Designing an antibody Fv against a nuclear transport factor 2 family protein

A tryptophan on a strand was the landmark of this site, forming a hydrophobic patch with a nearby phenylalanine, beside strands rich in arginine and aspartate. The target was a nuclear transport factor 2 family protein from Ignavibacteriota.

Target sequence: MFFFFICLSFLISTAYSQTKEDSFSIKICAANYIEGFYEGNSERIEKALHPELSKRVIRTDPQSGMQRLDRLSALTLINITKGGGGKSIPQDQRIFEFKILYITGSNASVRKVAKGFFEYIHLVKRAGEWKIINVLWDFVQN

Starting Fv: VH: QVQLQQSGPELVRPGASVKMSCKASGYTLTDYDMHWVKQRPGQALEWIGMIFEKKGFRTLNQKFRGKATLNVDKSSNTAYMQLSSLTSEDSAVYYCAREDIDTAYWGQGTTLTVSS VL: DIQMTQSPASLSASVGETVTITCRASENIGDQVTWYQQKQGKSPQLLVYNADNLSEGVPSRFSGSGSGTQFSLKINSLQPEDFGGYFCQHDDFFFATFGGGTKLEVK

Computed backbone of the complex, before any changes:
Amino acid sequence: MFFFFICLSFLISTAYSQTKEDSFSIKICAANYIEGFYEGNSERIEKALHPELSKRVIRTDPQSGMQRLDRLSALTLINITKGGGGKSIPQDQRIFEFKILYITGSNASVRKVAKGFFEYIHLVKRAGEWKIINVLWDFVQN
Amino acid sequence: QVQLQQSGPELVRPGASVKMSCKASGYTLTDYDMHWVKQRPGQALEWIGMIFEKKGFRTLNQKFRGKATLNVDKSSNTAYMQLSSLTSEDSAVYYCAREDIDTAYWGQGTTLTVSS
Amino acid sequence: DIQMTQSPASLSASVGETVTITCRASENIGDQVTWYQQKQGKSPQLLVYNADNLSEGVPSRFSGSGSGTQFSLKINSLQPEDFGGYFCQHDDFFFATFGGGTKLEVK
Repeated sequence: MFFFFICLSFLISTAYSQTKEDSFSIKICAANYIEGFYEGNSERIEKALHPELSKRVIRTDPQSGMQRLDRLSALTLINITKGGGGKSIPQDQRIFEFKILYITGSNASVRKVAKGFFEYIHLVKRAGEWKIINVLWDFVQN
Repeated sequence: QVQLQQSGPELVRPGASVKMSCKASGYTLTDYDMHWVKQRPGQALEWIGMIFEKKGFRTLNQKFRGKATLNVDKSSNTAYMQLSSLTSEDSAVYYCAREDIDTAYWGQGTTLTVSS
Repeated sequence: DIQMTQSPASLSASVGETVTITCRASENIGDQVTWYQQKQGKSPQLLVYNADNLSEGVPSRFSGSGSGTQFSLKINSLQPEDFGGYFCQHDDFFFATFGGGTKLEVK
């Protein structure tokens, strides 16, 4: 009985420490993604992204209302970053909110809000590394 | 009746800069992204970059970083592209374009000749 | 960089023939391919969007197909006005890449 309670406390402490470690690593991955984009630093972006990234948005034509699902690959997003896409955004408009919604095993869900748009982000852990594999985003309406 | 009317031909010397215009009519230019494309004689189209003024976003093909600058004048409904440090490799026709989902609108092109 | 490899670079054909132009993407791009026609000295004209949808006003003898990395533009029963340049494009929200083009000439 006593040995069992000690082992259980150790297992709970270890699980808590692993969850904090994952939370920290996810924040670093997100920072590489977010800051890399704004800095025009394609190396940081590439570190954050799974090679099979799919970043999706529903494009809506403002006159016709016609809609299309558009997809950005990891390579396209790296190229947009090299092209200064994030650097074109003024410093005072780079406001963002970042929240880890869930961490479950090797999977995580994160929400990011920047000025003018939001993102729902999925991350996966493989071989000890967290990478962004899905993003669903849109412009903030107003 | 969406139309994109581009500025006329330019003849410039190496090392100079040039600024081209693309005037939109039939719609508010800032509601859509505007793309710029280069085409040398007998060559393929080459994407230069885009500007989406209403969303505060612009990006360039890395090849044109430091070469091209994209701007919009909302009051005149006109997009601008400036090319700097011109060389003979910049001699081409340059297009502005608005790409919708099921159609596209292209300007008539601006011919740039860089000659010493 | 996503590359669009278009073939053939040039093609000779007679009126009434059927021709096919192909594009290969360096990675899976789904259906994000646009096809353009460009007559010499003219601006490009959109033919096909989303790989297989014909733009309004484009003759039904044109058709697009493919997904993933392999795409084709087919022109059935060539007409005199169909000779000229053809380009595929990877159509992305914030970025574009063009194929090398195909010059379709009368035999």

Every verdict on binding here came from evaluating predicted structures, with nothing measured. Binder residues carry H: or L: for the heavy or light chain, target residues have no prefix, and numbering is sequential along each chain. Each step was compared with the working design, the best one so far.

Step 1. Phenylalanine in place of H:Glu99 and threonine in place of H:Asp102, both in CDR-H3, were a predicted improvement. Position 99 kept its backbone hydrogen bond to Arg59. The aspartate had rested on Met66, whereas threonine packed against Asp61 and hydrogen-bonded to it through both side chain and backbone. Removing negative charge near Asp61 may have outweighed the lost salt bridge between H:Asp33 and Arg59. Both mutations were kept.

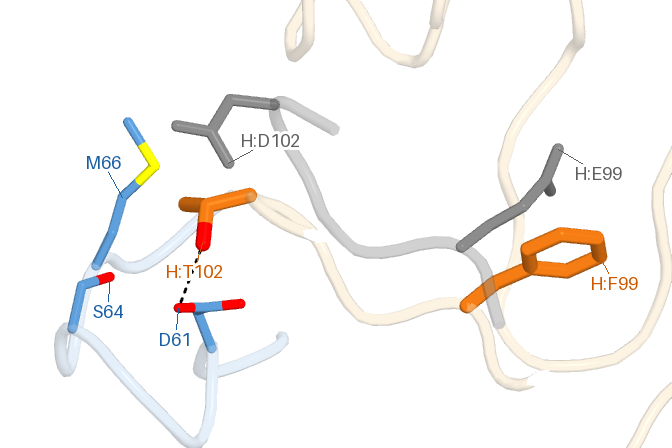
Threonine in place of H:Asp102 and phenylalanine in place of H:Glu99, with old side chains gray, new ones orange, and target residues Asp61, Ser64 and Met66 blue. Dashes in these pictures mark polar contacts in a single prediction; the text counts only contacts that most of the models share.

Step 2. Introduced into the working design, histidine in place of H:Lys55, phenylalanine in place of H:Gly56, aspartate in place of L:Gly30 and histidine in place of L:Gln32 produced a gain in predicted binding. In CDR-H2, H:Phe56 traded a backbone hydrogen bond with Ile89 for packing against Ile89, Pro90 and Gln93, while position 55 stayed on Phe139. In CDR-L1, L:Asp30 formed a salt bridge with Arg71, and L:His32 kept only the Arg68 contact. Giving the two glycines complementary side chains probably helped, though neither was tested alone. All four were carried forward.

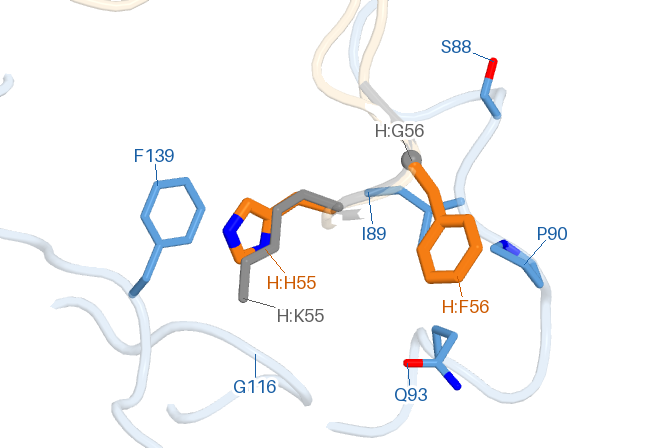
Phenylalanine in place of H:Gly56 and histidine in place of H:Lys55, with Ile89, Pro90, Gln93 and Phe139.

Step 3. With arginine in place of H:His55 and isoleucine in place of H:Phe99, the binder was expected to bind about the same. Arginine stayed against Phe139 and added a hydrogen bond to the Gly116 backbone. Position 99 still held Arg59 through its backbone, which may explain why its side chain mattered little. Neither was kept.

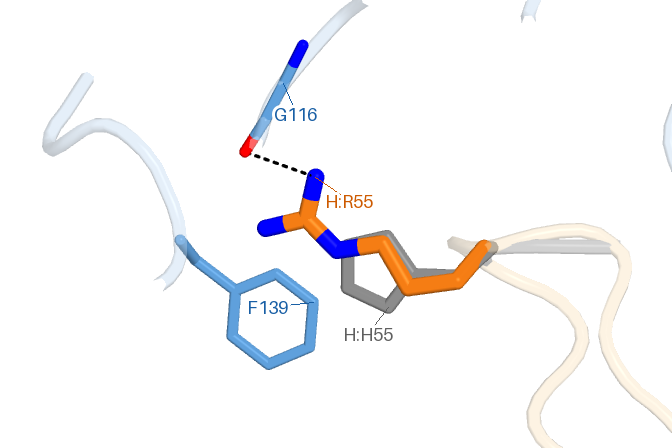
Arginine in place of H:His55, with Gly116 and Phe139.

Step 4. In the mutant with leucine in place of H:Phe99 and glutamine in place of L:Asn28, computed binding was preserved. These positions bonded to Arg59 and Arg71, respectively, through backbone atoms, which the new residues supplied equally well. The working design stood.

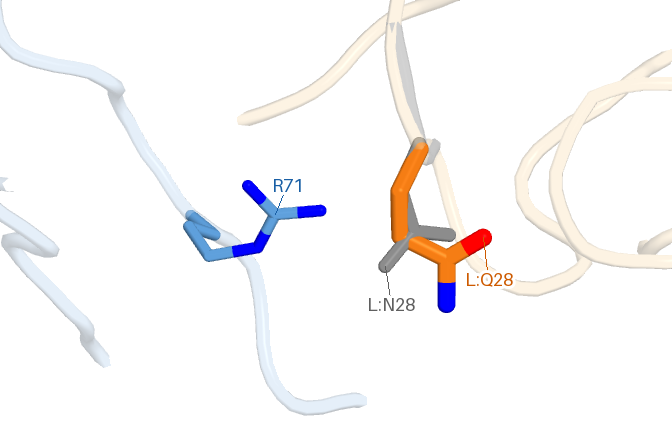
Glutamine in place of L:Asn28, with Arg71.

Step 5. Modelling indicated that aspartate in place of H:Phe99, leucine in place of H:Ile101, glutamine in place of L:Asp30 and asparagine in place of L:Phe93 left the interface about as strong. In CDR-L3, asparagine gave up the ring's packing against Arg59, Trp137 and Phe139. Leucine added Met66, however, and L:Glu27 took over the Arg71 salt bridge from position 30, so gains may have offset losses. None was adopted.

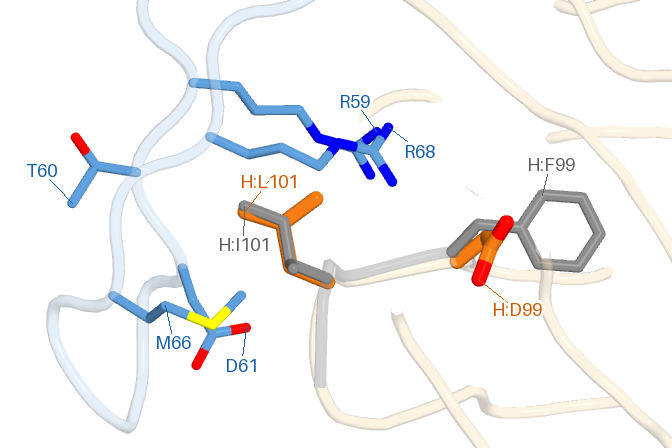
Leucine in place of H:Ile101 and aspartate in place of H:Phe99, with Arg59, Asp61, Met66 and Arg68.

Step 6. Asparagine in place of H:Phe57, glutamate in place of H:Ile101, asparagine in place of H:Thr102 and glutamine in place of H:Tyr105 were predicted to be a large setback. Position 57 lost its hydrophobic partners Phe37 and Ile80, positions 101 and 102 let go of Asp61, and position 105 lost its hydrogen bond to Gln63. A new salt bridge from H:Glu101 to Arg68 apparently could not compensate. All were discarded.

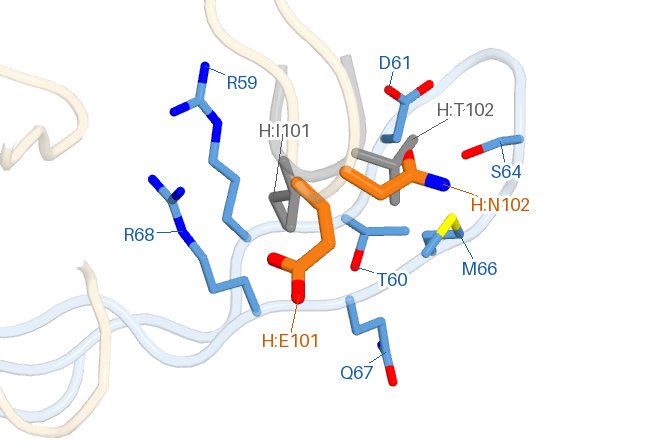
Glutamate in place of H:Ile101 and asparagine in place of H:Thr102, with Asp61, Met66 and Arg68.

Step 7. Added to the working design, asparagine in place of H:Phe57, leucine in place of H:Arg58, arginine in place of L:Asp30 and tyrosine in place of L:Phe93 produced a loss in modelled binding. H:Asn57 only grazed Phe37, and position 58 shifted from Ser88 to Gly85. L:Arg30 put a positive charge beside Arg71, where a salt bridge had been, and L:Tyr93 lost Phe139 and the bond to Asp70. Any of these could have contributed, and none was kept.

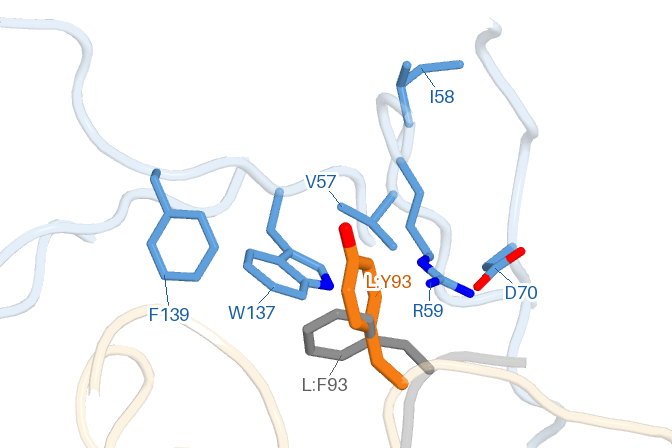
Tyrosine in place of L:Phe93, with Val57, Arg59, Trp137 and Phe139.

Step 8. With arginine in place of H:His55, lysine in place of H:Arg58, isoleucine in place of H:Phe99 and serine in place of L:Ala96, predicted binding was much the same. The contacts with Phe139, Ser88 and Arg59 survived, and position 96 had no lasting contact either way. Lysine added backbone hydrogen bonds to Gly85 and Ser88 without evident benefit. The working design was unchanged.

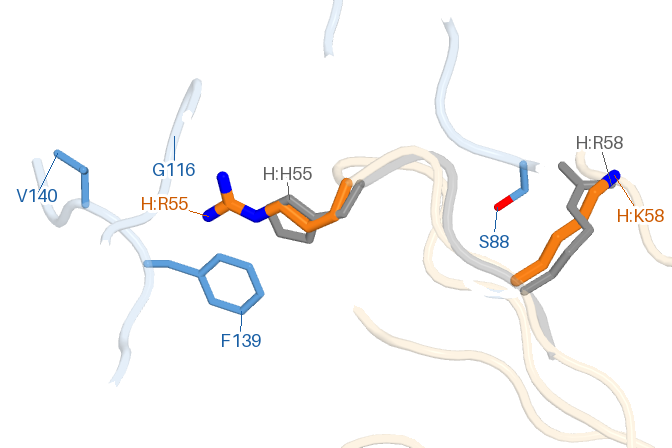
Lysine in place of H:Arg58 and arginine in place of H:His55, with Ser88, Gly116 and Phe139.

Step 9. In the mutant with alanine in place of H:Thr30, leucine in place of H:Phe52, threonine in place of L:Asp92 and isoleucine in place of L:Phe93, computed binding was enhanced. Threonine removed a negative charge beside Asp70, while L:Asp91 took over the Arg68 salt bridge. Isoleucine gave up Phe139 but gained packing against Asp70 and Leu72. H:Leu52 stayed on Phe139 and H:Ala30 remained out of contact, so relieved repulsion and a closer fit in CDR-L3 seemed the likelier causes. All four entered the working design.

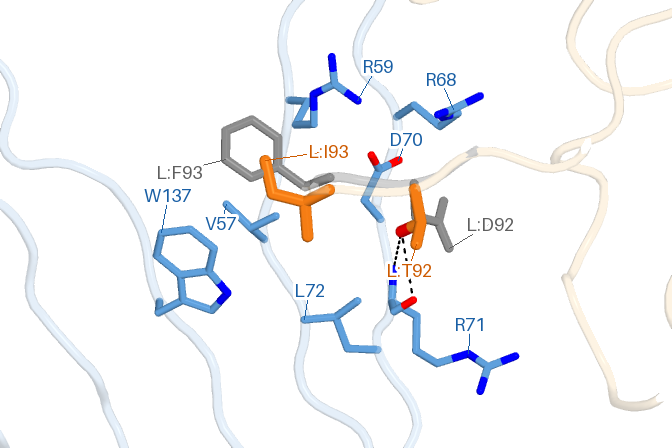
Isoleucine in place of L:Phe93 and threonine in place of L:Asp92, with Arg68, Asp70, Leu72 and Trp137.

Step 10. According to the model, glycine in place of H:Arg98, serine in place of L:Asp30 and tyrosines in place of L:Ile93 and L:Phe94 weakened the interface. Serine forfeited the Arg71 salt bridge, L:Tyr93 exchanged packing against Asp70 and Leu72 for Phe139, and L:Tyr94 lost Phe139. The hydroxyls perhaps suited this hydrophobic patch poorly. H:Arg98 had only brushed Pro62, though glycine may have loosened CDR-H3. The set was dropped.

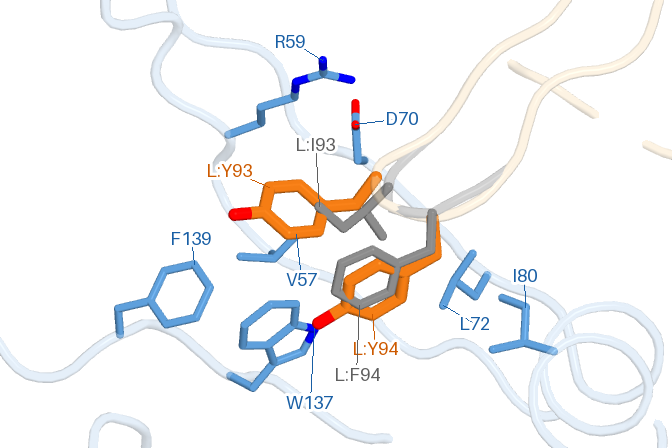
Tyrosines in place of L:Ile93 and L:Phe94, with Leu72, Trp137 and Phe139.

Step 11. Leucine in place of H:Ile101 and aspartate in place of L:Glu27 were predicted to be a wash. Leucine retained isoleucine's contacts and added Thr60 and Met66, while the shorter acid in CDR-L1 no longer bonded to Ser73. Neither was carried forward.

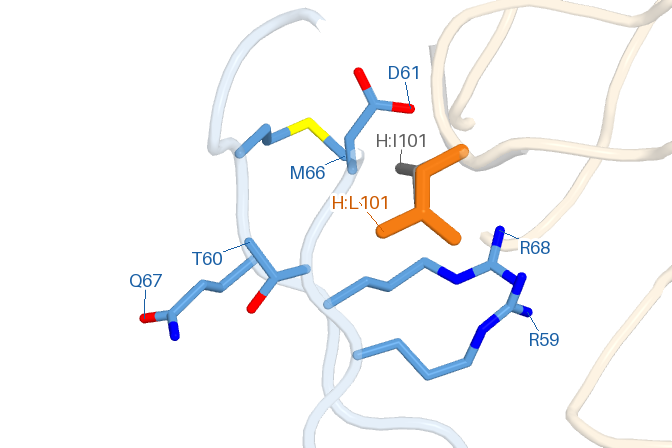
Leucine in place of H:Ile101, with Thr60, Asp61 and Met66.

Step 12. Introduced together, tyrosine in place of H:Phe56 and glycine in place of L:Ile29 produced no net change in expected binding. Tyrosine's ring covered Ile89, Pro90 and Gln93 as phenylalanine's had, and the isoleucine had made only marginal contact with Arg71. The working design stood.

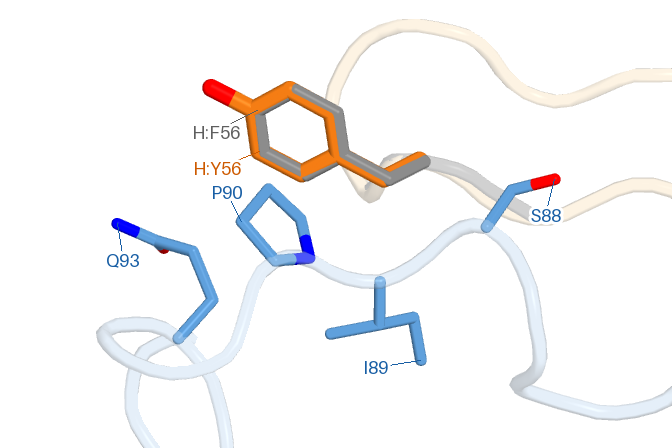
Tyrosine in place of H:Phe56, with Ile89, Pro90 and Gln93.

Step 13. With threonine in place of H:Asp33, lysine in place of H:Phe56, leucine in place of H:Ile101 and serine in place of L:Phe94, the binder was predicted to bind worse. Lysine lost Ile89 and Gln93, and the small serine abandoned Trp137 and Phe139. Since H:Asp33 had no stable contact by then and H:Leu101 had been tolerated earlier, the missing rings were the likelier cause. None was kept.

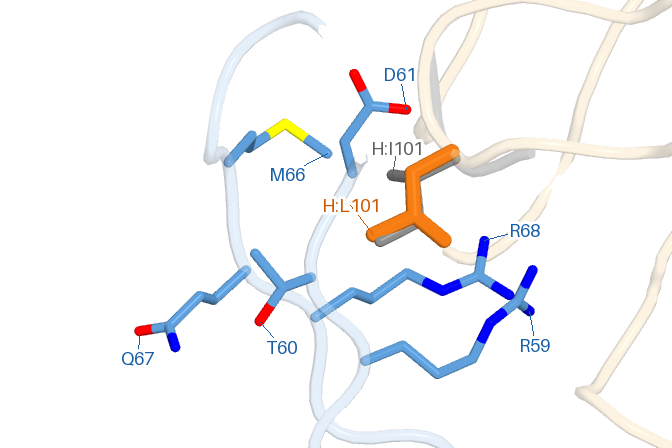
Leucine in place of H:Ile101, with Arg59, Met66, Gln67 and Arg68.

Step 14. In the mutant with tyrosine in place of H:Thr59 and glutamate in place of H:Ile101, computed binding was diminished. Tyrosine lost threonine's hydrogen bond to the Ile80 backbone, and nearby framework contacts with Lys82 and Gly83 disappeared, possibly displaced by its bulk. Glutamate gained a salt bridge to Arg59 but sat close to the similarly charged Asp61. Both were rejected.

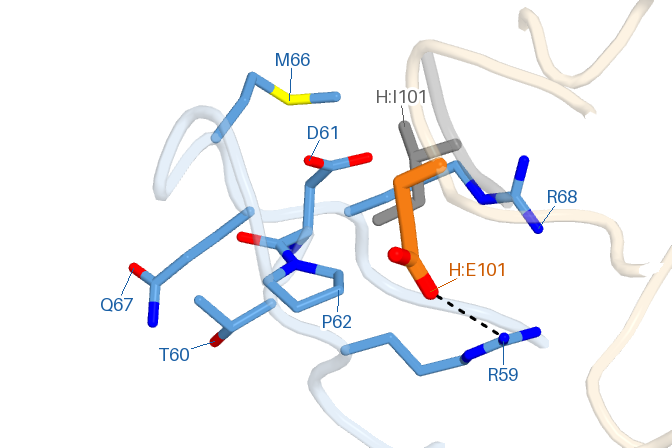
Glutamate in place of H:Ile101, with Arg59, Asp61 and Arg68.

Step 15. The model suggested that proline in place of H:Leu52 and alanine in place of H:Thr59 weakened the interface. Proline left Phe139, and alanine neither bonded to Ile80 nor packed against it. H:Phe56 also shifted from Ile89 and Pro90 to Phe139, hinting that CDR-H2 had been reshaped. Neither was retained.

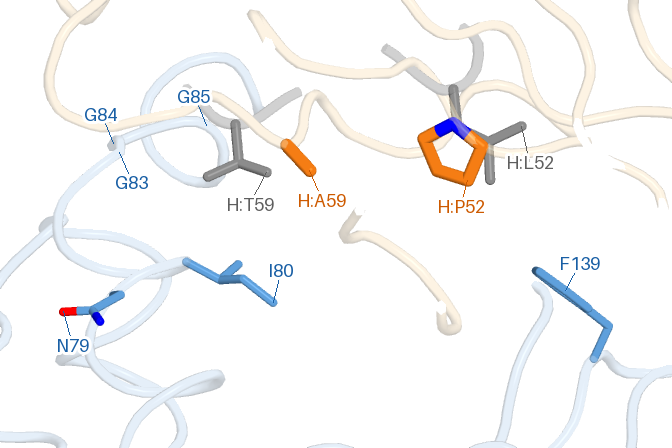
Alanine in place of H:Thr59 and proline in place of H:Leu52, with Ile80, Gly83 and Phe139.

Step 16. Leucines in place of H:Phe56 and H:Phe57, glycine in place of H:Asp100 and lysine in place of L:Tyr49 were a predicted setback. H:Leu56 merely skimmed the surface around Ile89, and H:Leu57 left Phe37, Ile80 and Gly85 for Phe139. Glycine removed a charge near Asp61 but lost Pro62, while the framework lysine exchanged Met66 packing for probable repulsion from Arg68. All were set aside.

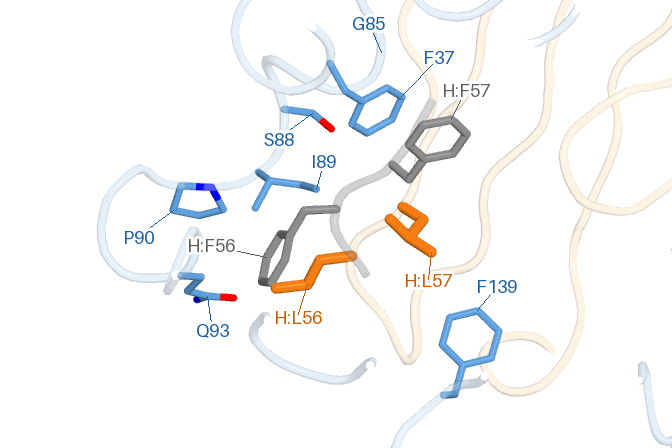
Leucines in place of H:Phe56 and H:Phe57, with Phe37, Ile89, Pro90 and Phe139.

Step 17. Brought into the working design, isoleucine in place of H:Phe56 and leucine in place of H:Arg58 produced no net change in modelled binding. Isoleucine still lay against Ile89 and Pro90, suggesting that a ring was not essential there. The arginine's hydrogen bond to Ser88 was lost at little apparent cost. Neither was adopted.

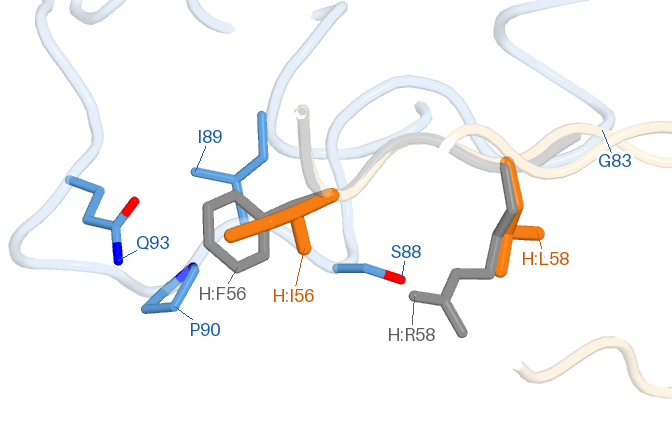
Isoleucine in place of H:Phe56 and leucine in place of H:Arg58, with Ser88, Ile89 and Pro90.

The best design overall combined the mutations of steps 1, 2 and 9. It was predicted to bind far better than the starting Fv, with a confidently modelled interface.

Final Fv: VH: QVQLQQSGPELVRPGASVKMSCKASGYTLADYDMHWVKQRPGQALEWIGMILEKHFFRTLNQKFRGKATLNVDKSSNTAYMQLSSLTSEDSAVYYCARFDITTAYWGQGTTLTVSS VL: DIQMTQSPASLSASVGETVTITCRASENIDDHVTWYQQKQGKSPQLLVYNADNLSEGVPSRFSGSGSGTQFSLKINSLQPEDFGGYFCQHDTIFFATFGGGTKLEVK

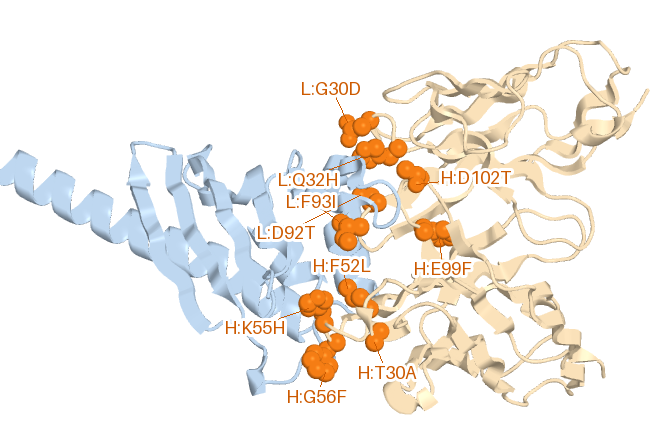
The whole final complex, with the target pale blue, the binder pale orange and side chains that differ from the start as orange spheres.

Taken together, the predictions favored hydrophobic cover for the patch around Trp137 and Phe139, supplied by L:Ile93, L:Phe94 and H:Leu52. Tyrosine at either of those light-chain positions, or serine at 94, appeared only in setbacks, although asparagine at 93 was tolerated in one combination. In CDR-H2 they favored phenylalanine at 57 against Phe37 and Ile80, and threonine at 59 for its bond to the Ile80 backbone. Phenylalanine, tyrosine or isoleucine suited position 56 against Ile89 and Pro90, whereas lysine or leucine there, like proline at 52, accompanied losses.

Along the charged strands, the predictions favored isoleucine or leucine at heavy-chain position 101 and threonine at 102 against Asp61, while position 99 accepted varied side chains. Acids suited Arg71 and Arg68, as with L:Asp30 and L:Asp91, with the neutral L:Thr92 beside Asp70. The choices to avoid were glutamate at heavy-chain position 101, even when it formed a salt bridge, and positive charges facing Arg68 or Arg71. Because mutations always came in groups, each of these preferences remained an inference.